Side-chain swaps in a nanobody modelled against a DUF4258 protein

A phenylalanine, set beside a tyrosine in a helix near the C-terminus, marks a site that also offers arginines, a lysine and a partly hydrophobic strand. The target is a DUF4258 domain-containing protein from Nitrosotenuis, possibly a single domain of it. All structures and outcomes here are computed, and no statement about binding has been tested experimentally.

Target sequence: MGSSLGSTQPNRLRVIFTDHARSRAVDRGIDENEIVRIVNNPIEEIFDQKNSNFKCYGQAMDYYIKQTRYLMIVHSGKFNNSVKIITSMWIDPQGLQFYGFNKI

Starting nanobody: QVQLQESGGGLVQAGGSLRLSCAASERVFRLPAMGWFRQAPGREREFLAQIRRKDDKTYYAESVKDRTTISRDNAKNTVYLEMNNLNADDTGIYFCAASPVLDSDDPEDYHYWGQGTQVTVSS

Backbone model:
């Protein structure tokens, strides 16, 4: 019969890439799985009122140069368990400070 | 006050070389990256090269990487662009720029821009 026991699935954030965002990630050597991981659990996230979008960052391994680097992600914000990735880029602590991040 | 100033443009013969300089203010020179772009008449601004502050690693547009060198002189707060084997398609205004982001070819990631210097390649 119908189940009164709901199965609890983790609320997985559905991460949507535009063609532009995918192309930029490929060109910059950024693993999309790292973008997904970071947007789900960023070190810090801020809202950019001027552009009406969000910026967040985390650390990711750059496997080509074998170094851990900061990766910043620009996204639409989380609505209905979805988020659209606008772009992503490698960044350092001074760049993060420029964008207004405080937990560096 | 001028924060980035390009110099070294002018008329160059085809097959020749350009050597451009960009003097930066202390504040702008300390940003993570400095780069060069150019704009031909009727076209969008085109990325050429970037150099990172901390390790001097370089990043070049594929179309010019075989004949282009970006470098920096920390004592003079100056970034240089050298490009060899010029042709008519290299005619345009060359811009120095500075960015808080690394390895970016997107002009929207660059927050400081020089006024540009004209390079004209003649036959």
């Amino acid at each position: 019969m119908g189940s009164s026991l709901g199965s609890t699935q983790p609320n997985r954030l559905r991460v949507i890439f535009t063609d532009h965002a995918r192309s930029r990630a490929v060109d910059r050597g950024i693993d999309e799985n790292e973008i997904v991981r970071i947007v789900n659990n960023p070190i810090e996230e801020i809202f950019d009122q001027k552009n009406s979008n969000f910026k967040c960052y985390g650390q990711a391994m750059d496997y080509y140069i074998k170094q851990t680097r900061y990766l910043m992600i620009v996204h639409s914000g989380k609505f209905n368990n979805s988020v659209k990735i606008i772009t992503s880029m490698w960044i350092d602590p001074q760049g993060l400070q420029f964008y207004g991040f405080n937990k560096i | 006050q001028v924060q980035l100033q390009e110099s070294g443009g002018g008329l160059v013969q085809a097959g020749g070389s350009l050597r451009l300089s960009c003097a930066a203010s202390e504040r702008v020179f300390r940003l993570p990256a400095m780069g060069w772009f150019r704009q031909a008449p009727g076209r969008e601004r085109e990325f050429l090269a970037q150099i990172r502050r901390k390790d001097d690693k370089t990043y070049y547009a594929e179309s010019v990487k075989d004949r282009t060198t970006i470098s920096r002189d920390n004592a003079k707060n100056t970034v240089y662009l050298e490009m060899n084997n010029l042709n008519a398609d290299d005619t345009g205004i060359y811009f120095c720029a500075a960015s808080p982001v690394l390895d970016s070819d997107d002009p929207e990631d660059y927050h400081y821009w020089g006024q540009g210097t004209q390079v004209t390649v003649s036959s």

Numbering is sequential along each chain, not by an antibody scheme. Every swap is in the binder and is made on the template, the best design so far. The starting design has no reliable pose on the target.

Trial 1 makes p.Ser104Tyr in CDR3, where the serine has no assignable contacts. The variant underperforms in silico. It also lacks a reliable pose, so no structural reason can be given.

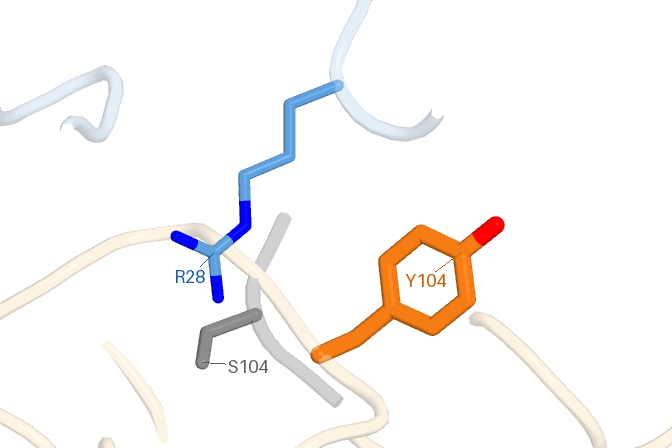
The swap p.Ser104Tyr near target Arg28, with the old side chain gray, the new one orange and target residues blue. Each close-up shows one of several predicted models, with close polar atoms joined by dashes; the discussion ignores those that don't recur across predictions.

Trial 2 makes p.Tyr112Asn at another CDR3 position without known partners. Predicted affinity is lower, and the template stays. The pose remains unsettled, leaving the cost of exchanging a ring for a small amide unexplained.

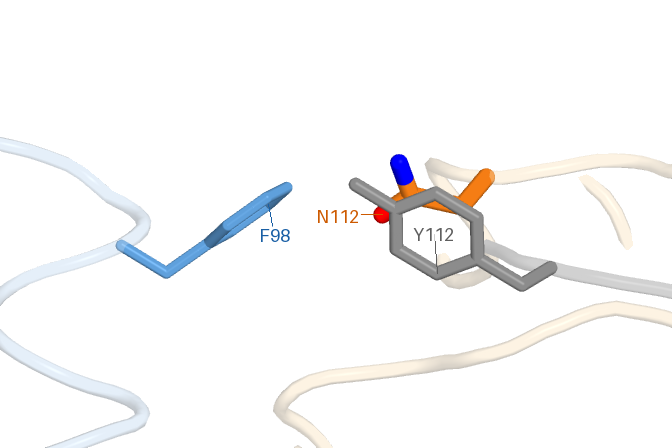
The swap p.Tyr112Asn near target Phe98.

Trial 3 combines p.Asp109Glu and p.His111Glu in CDR3, again with no earlier contacts to compare. The pair comes out ahead in the prediction and is carried forward. A defined pose emerges: Glu109 forms a salt bridge with target Arg28, while Glu111 lies against target Phe98 and hydrogen-bonds to Tyr99. Glutamate's reach and charge plausibly suit both spots, though neither swap is tested alone.

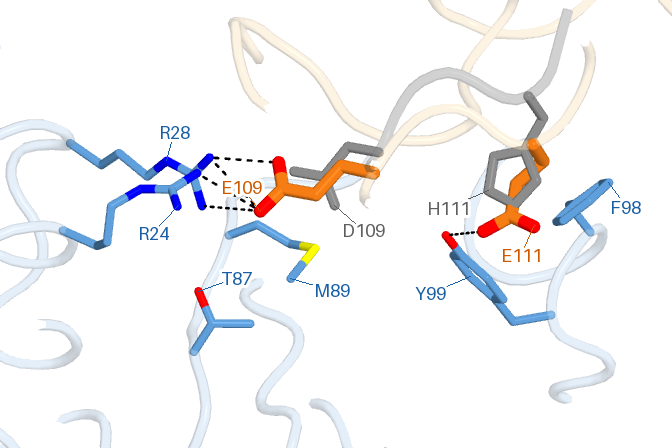
The swaps p.Asp109Glu and p.His111Glu with target Arg24, Arg28, Thr87, Met89, Phe98 and Tyr99.

Trial 4 makes p.Ser104Tyr on the new template, where the serine grazes target Arg28. The design is predicted to bind much more weakly and is dropped. It cannot be placed reliably, perhaps because this version of the loop has no room for the ring.

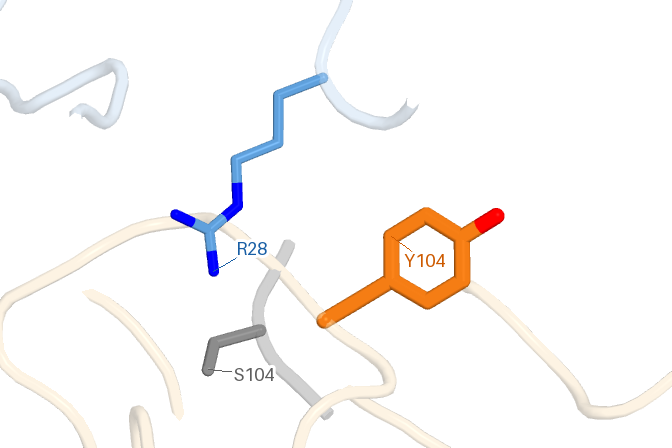
The swap p.Ser104Tyr beside target Arg28.

Trial 5 groups p.Asp56Gly in CDR2 with p.Ser104Tyr and p.Tyr112Met. Asp56 has no consistent partner, Ser104 brushes target Arg28, and Tyr112 rests on target Phe98. The variant falls far behind in the prediction and loses its pose. Tyr104 alone does as much on this template, so the other swaps cannot be judged.

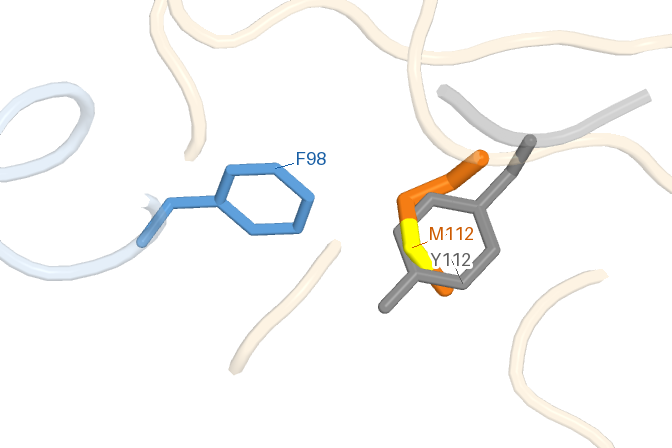
The swap p.Tyr112Met beside target Phe98.

Trial 6 pairs p.Arg53Phe in CDR2 with p.Tyr112Met. Arg53 hydrogen-bonds to target Gln94, and Tyr112 leans on target Phe98. Predicted affinity is essentially unchanged, and the template is retained. Phe53 finds no lasting partner and Met112 only skims Phe98, but the backbone of binder Phe29 gains a hydrogen bond to Gln94, which may offset the losses.

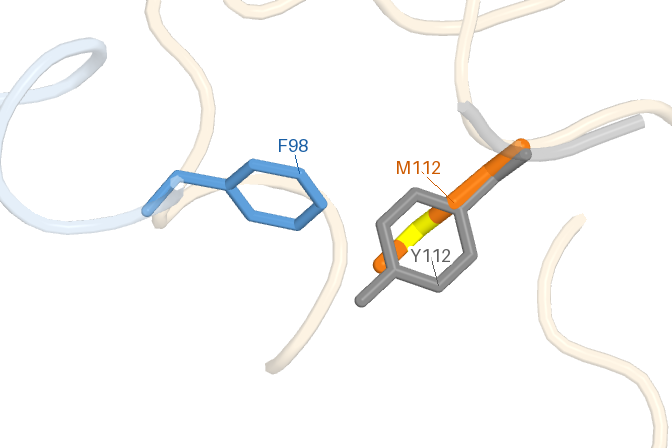
The swap p.Tyr112Met next to target Phe98.

Trial 7 makes p.Pro32Gln in CDR1, together with p.Asp103Lys and p.Tyr112His. Pro32 sits against target Asp92 and Gln94, Asp103 lightly touches target Arg28 and Arg69, and Tyr112 meets target Phe98. The set is predicted to destabilize the complex severely and is discarded. No dependable pose remains. A lysine near arginines could be repelled, but losing the rigid proline or making position 112 more polar could also matter.

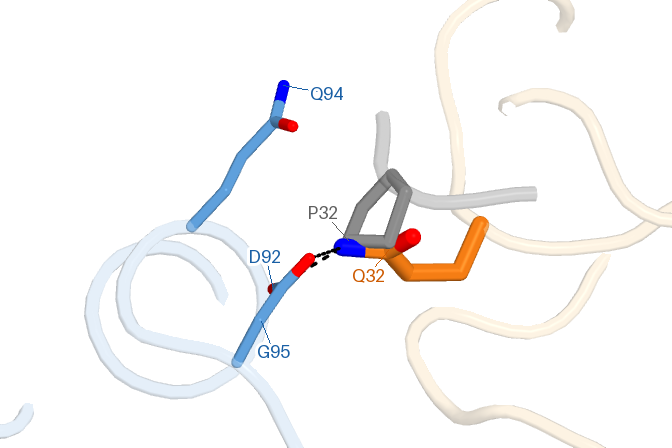
The swap p.Pro32Gln with target Asp92, Gln94 and Gly95.

Trial 8 makes p.Tyr112Phe, removing only the hydroxyl from the ring that contacts target Phe98. This design outperforms the template in silico and replaces it. Phe112 keeps that contact, while binder Asp106 settles against target Arg24 and Glu109 against target Met89. A more hydrophobic side chain may help the loop seat itself.

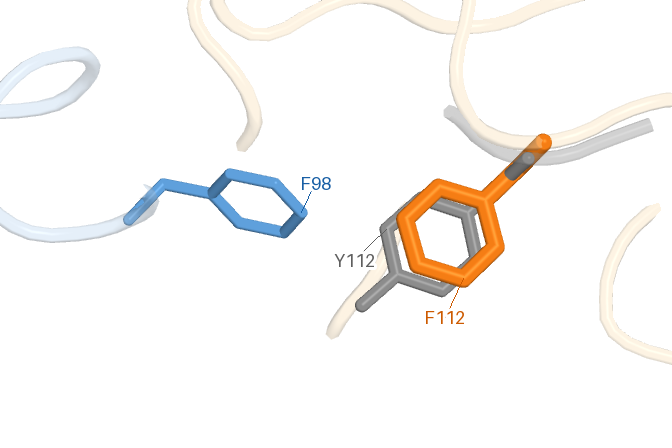
The swap p.Tyr112Phe against target Phe98.

Trial 9 joins p.Ser104Tyr to p.Asp105Thr, whose original residues just reach target Arg28 and Arg24, respectively. Predicted affinity is far lower, and neither swap is kept. The pose dissolves, as it does in trial 4 with Tyr104, although the threonine's share is unknown.

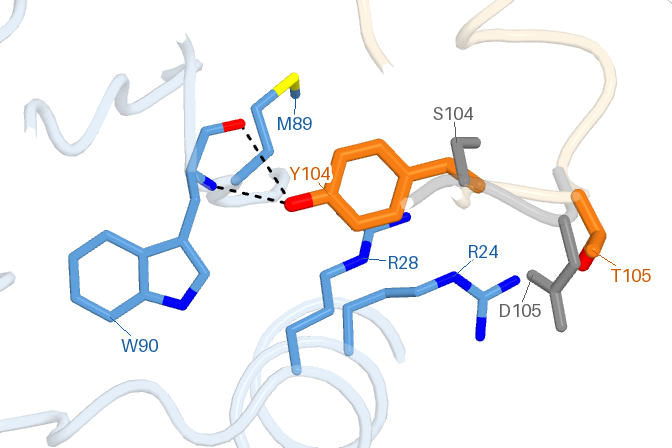
The swaps p.Ser104Tyr and p.Asp105Thr with target Arg24, Arg28, Met89 and Trp90.

Trial 10 combines p.Ser104Tyr, p.Pro107Val and p.Phe112Met. Ser104 grazes target Arg28, Pro107 has no regular contact, and Phe112 lies on target Phe98. The trio underperforms badly in silico and is set aside. Without a credible pose, no contacts explain the result, though Tyr104 is again a suspect.

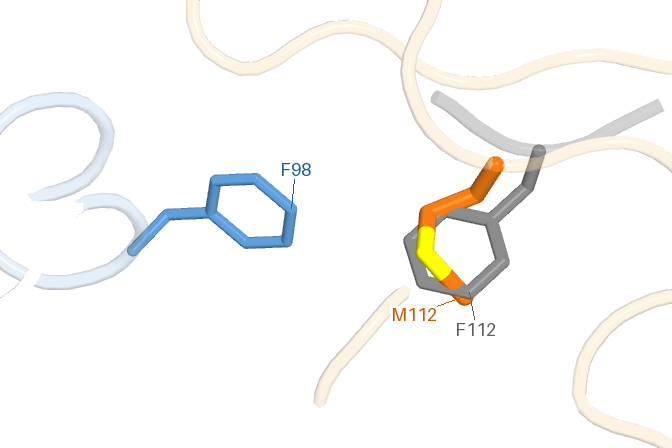
The swap p.Phe112Met beside target Phe98.

Trial 11 makes p.Leu102Gln and p.Asp105Thr in CDR3. Leu102 shares a main-chain hydrogen bond with target Trp90 and nestles against Ile91 and Asp92, while Asp105 brushes target Arg24. The variant is predicted to bind more tightly and becomes the template. Gln102 trades the leucine's contacts for a hydrogen bond to Asp92, Thr105 still brushes Arg24, and binder Asp106 gains a salt bridge with target Arg28. These polar pairings may explain the gain, which cannot be divided between the swaps.

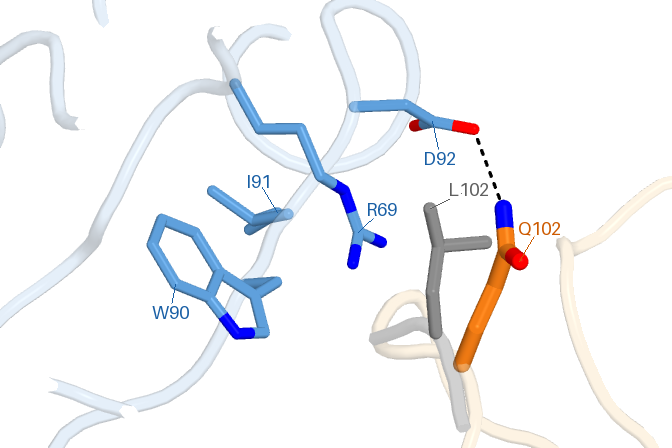
The swap p.Leu102Gln with target Arg69, Trp90, Ile91 and Asp92.

Trial 12 applies p.Ser104Tyr, p.Pro107Val and p.Phe112Met to this template. As before, Ser104 skims target Arg28, Pro107 lacks a partner, and Phe112 contacts target Phe98. The design comes out ahead in the prediction, and all three swaps are kept. Tyr104 lies against target Arg28 and Met89 and hydrogen-bonds to the Trp90 backbone. Val107 stays unengaged, and Met112 keeps the Phe98 contact.

Elsewhere, binder Val101 meets target Ile91 and Glu108 forms a salt bridge with target Arg24, although Glu111 nears the like-charged target Asp48. Binder Pro32 leaves Gln94, and Gln102 loses its bond to Asp92. Since trial 10 uses identical swaps, the difference lies with Gln102, Thr105 or both, which may let the loop accommodate the tyrosine.

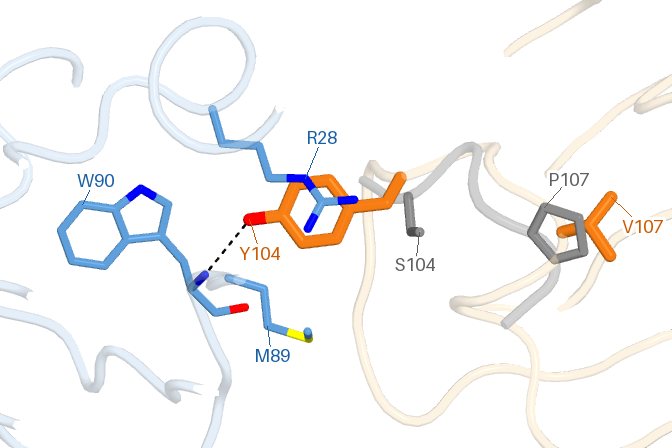
The swaps p.Ser104Tyr and p.Pro107Val with target Arg28, Met89 and Trp90.

Trial 13 makes p.Tyr104Asp, p.Glu111Asp and p.Met112Tyr. Tyr104 engages target Arg28, Met89 and Trp90, and Met112 touches target Phe98. Glu111, close to target Asp48, binds Lys50 by a salt bridge and a backbone hydrogen bond, hydrogen-bonds to Asn51 and Tyr99, and rests on Phe98 and Tyr99. The variant is predicted to bind far more weakly and is dropped. Its pose is undefined. The short aspartates may be unable to span these contacts, but no swap is isolated.

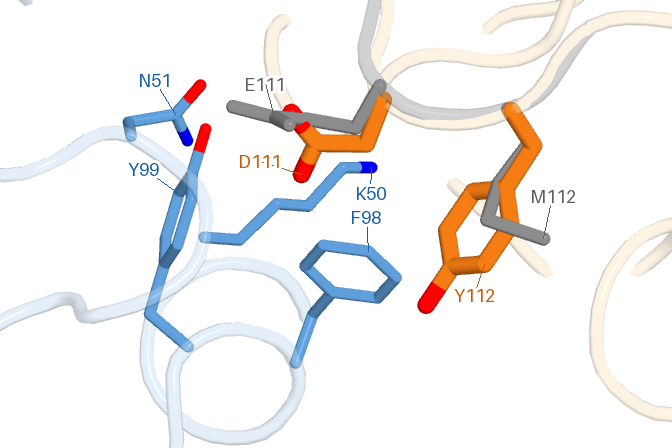
The swaps p.Glu111Asp and p.Met112Tyr, laid onto the earlier design's pose, with target Lys50, Asn51, Phe98 and Tyr99.

Trial 14 makes p.Arg53Phe and p.Asp56Gly in CDR2. Arg53 now only grazes target Gln94, and Asp56 has no steady partner. The prediction comes out about level, so the template stands. Neither new residue engages the target consistently, suggesting that these positions contribute little.

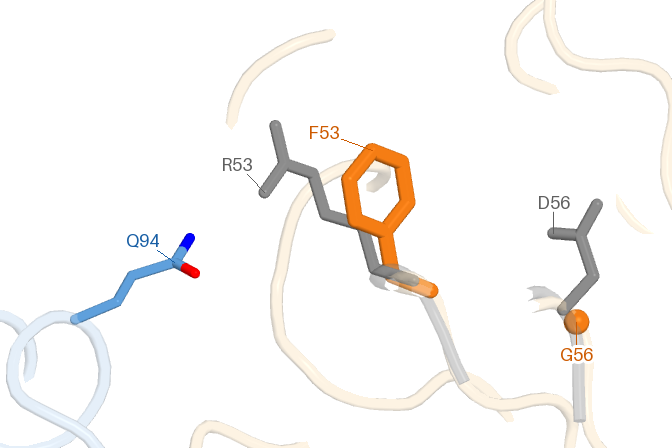
The swaps p.Arg53Phe and p.Asp56Gly near target Gln94.

Trial 15 pairs p.Leu31Pro in CDR1 with p.Val101Leu in CDR3. Leu31 rests on target Phe98, and Val101 on target Met89 and Ile91. Predicted affinity drops sharply, and the pair is discarded. No reliable pose is found. Proline may distort CDR1, or the larger leucine may crowd a snug hydrophobic contact.

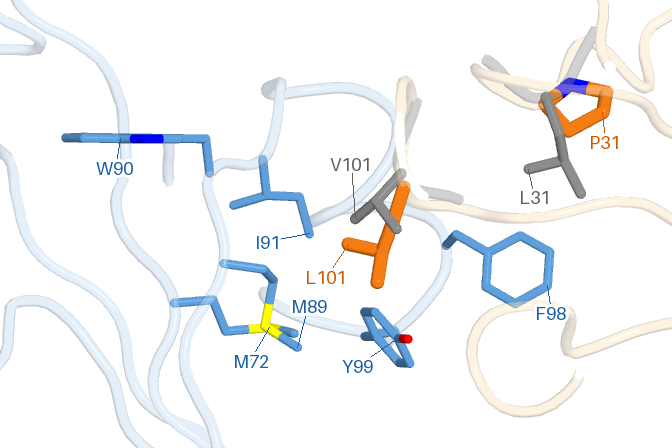
The swaps p.Leu31Pro and p.Val101Leu with target Met72, Met89, Trp90, Ile91, Phe98 and Tyr99.

Trial 16 makes p.Pro100Leu in CDR3, where the proline fits against target Gly95, Phe98 and Tyr99. This single swap is predicted to destabilize the complex greatly and is not kept. The pose is lost. Proline probably both shapes the loop and fits close to the helix at its glycine, as a bulkier, more flexible leucine cannot.

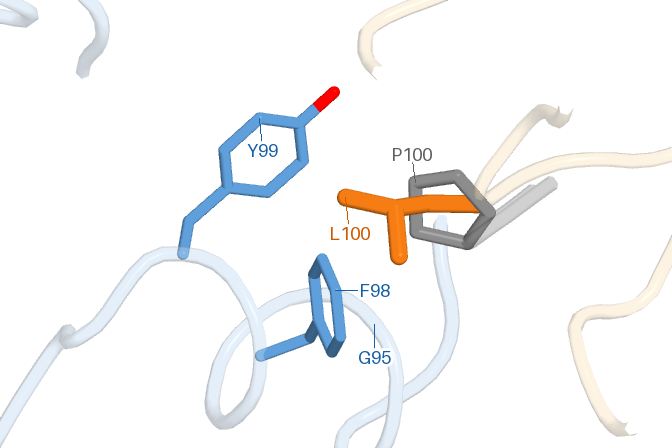
The swap p.Pro100Leu with target Gly95, Phe98 and Tyr99.

Trial 17 combines p.Tyr104Phe and p.Glu111Ser. Tyr104 contacts target Arg28, Met89 and the Trp90 backbone, while Glu111 links target Lys50, Asn51, Phe98 and Tyr99. The variant lands far behind in the prediction, without a settled pose. Phenylalanine lacks the hydrogen-bonding hydroxyl and serine lacks glutamate's charge and reach, so either loss could be responsible.

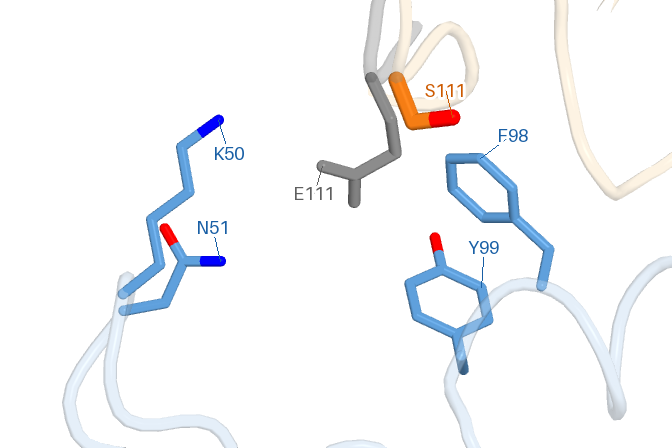
The swap p.Glu111Ser with target Lys50, Asn51, Phe98 and Tyr99.

The best design is that of trial 12, which far outperforms the start in silico and has a confidently modelled interface. It carries p.Leu102Gln, p.Ser104Tyr, p.Asp105Thr, p.Pro107Val, p.Asp109Glu, p.His111Glu and p.Tyr112Met, all in CDR3.

Final nanobody: QVQLQESGGGLVQAGGSLRLSCAASERVFRLPAMGWFRQAPGREREFLAQIRRKDDKTYYAESVKDRTTISRDNAKNTVYLEMNNLNADDTGIYFCAASPVQDYTDVEEYEMWGQGTQVTVSS

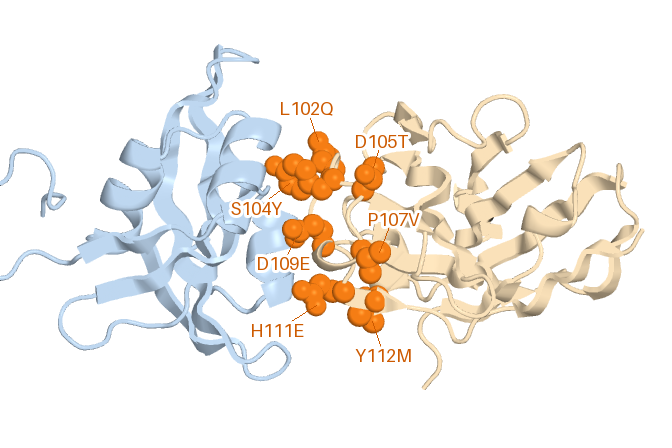
The final complex, with the target pale blue, the binder pale orange and side chains that differ from the start as orange spheres.

The predictions favor an acidic CDR3 with closely fitted hydrophobic contacts. Binder Asp106, Glu108 and Glu109 pair with target Arg24 and Arg28, and a full-length glutamate at 111 reaches target Lys50, Asn51 and Tyr99. Target Phe98 takes nonpolar partners: Leu31, the compact Pro100, and methionine or phenylalanine at 112. Val101 covers target Met89 and Ile91, while Tyr104 supplies a ring and a hydrogen bond to the Trp90 backbone, but is favored only with Gln102 and Thr105 in place. The predictions argue against leucine at 100 and asparagine at 112. Less certainly, because these swaps come in groups, they also disfavor shortening Glu111, replacing Tyr104, enlarging Val101, altering Leu31 or Pro32, and placing a positive charge near the target's arginines.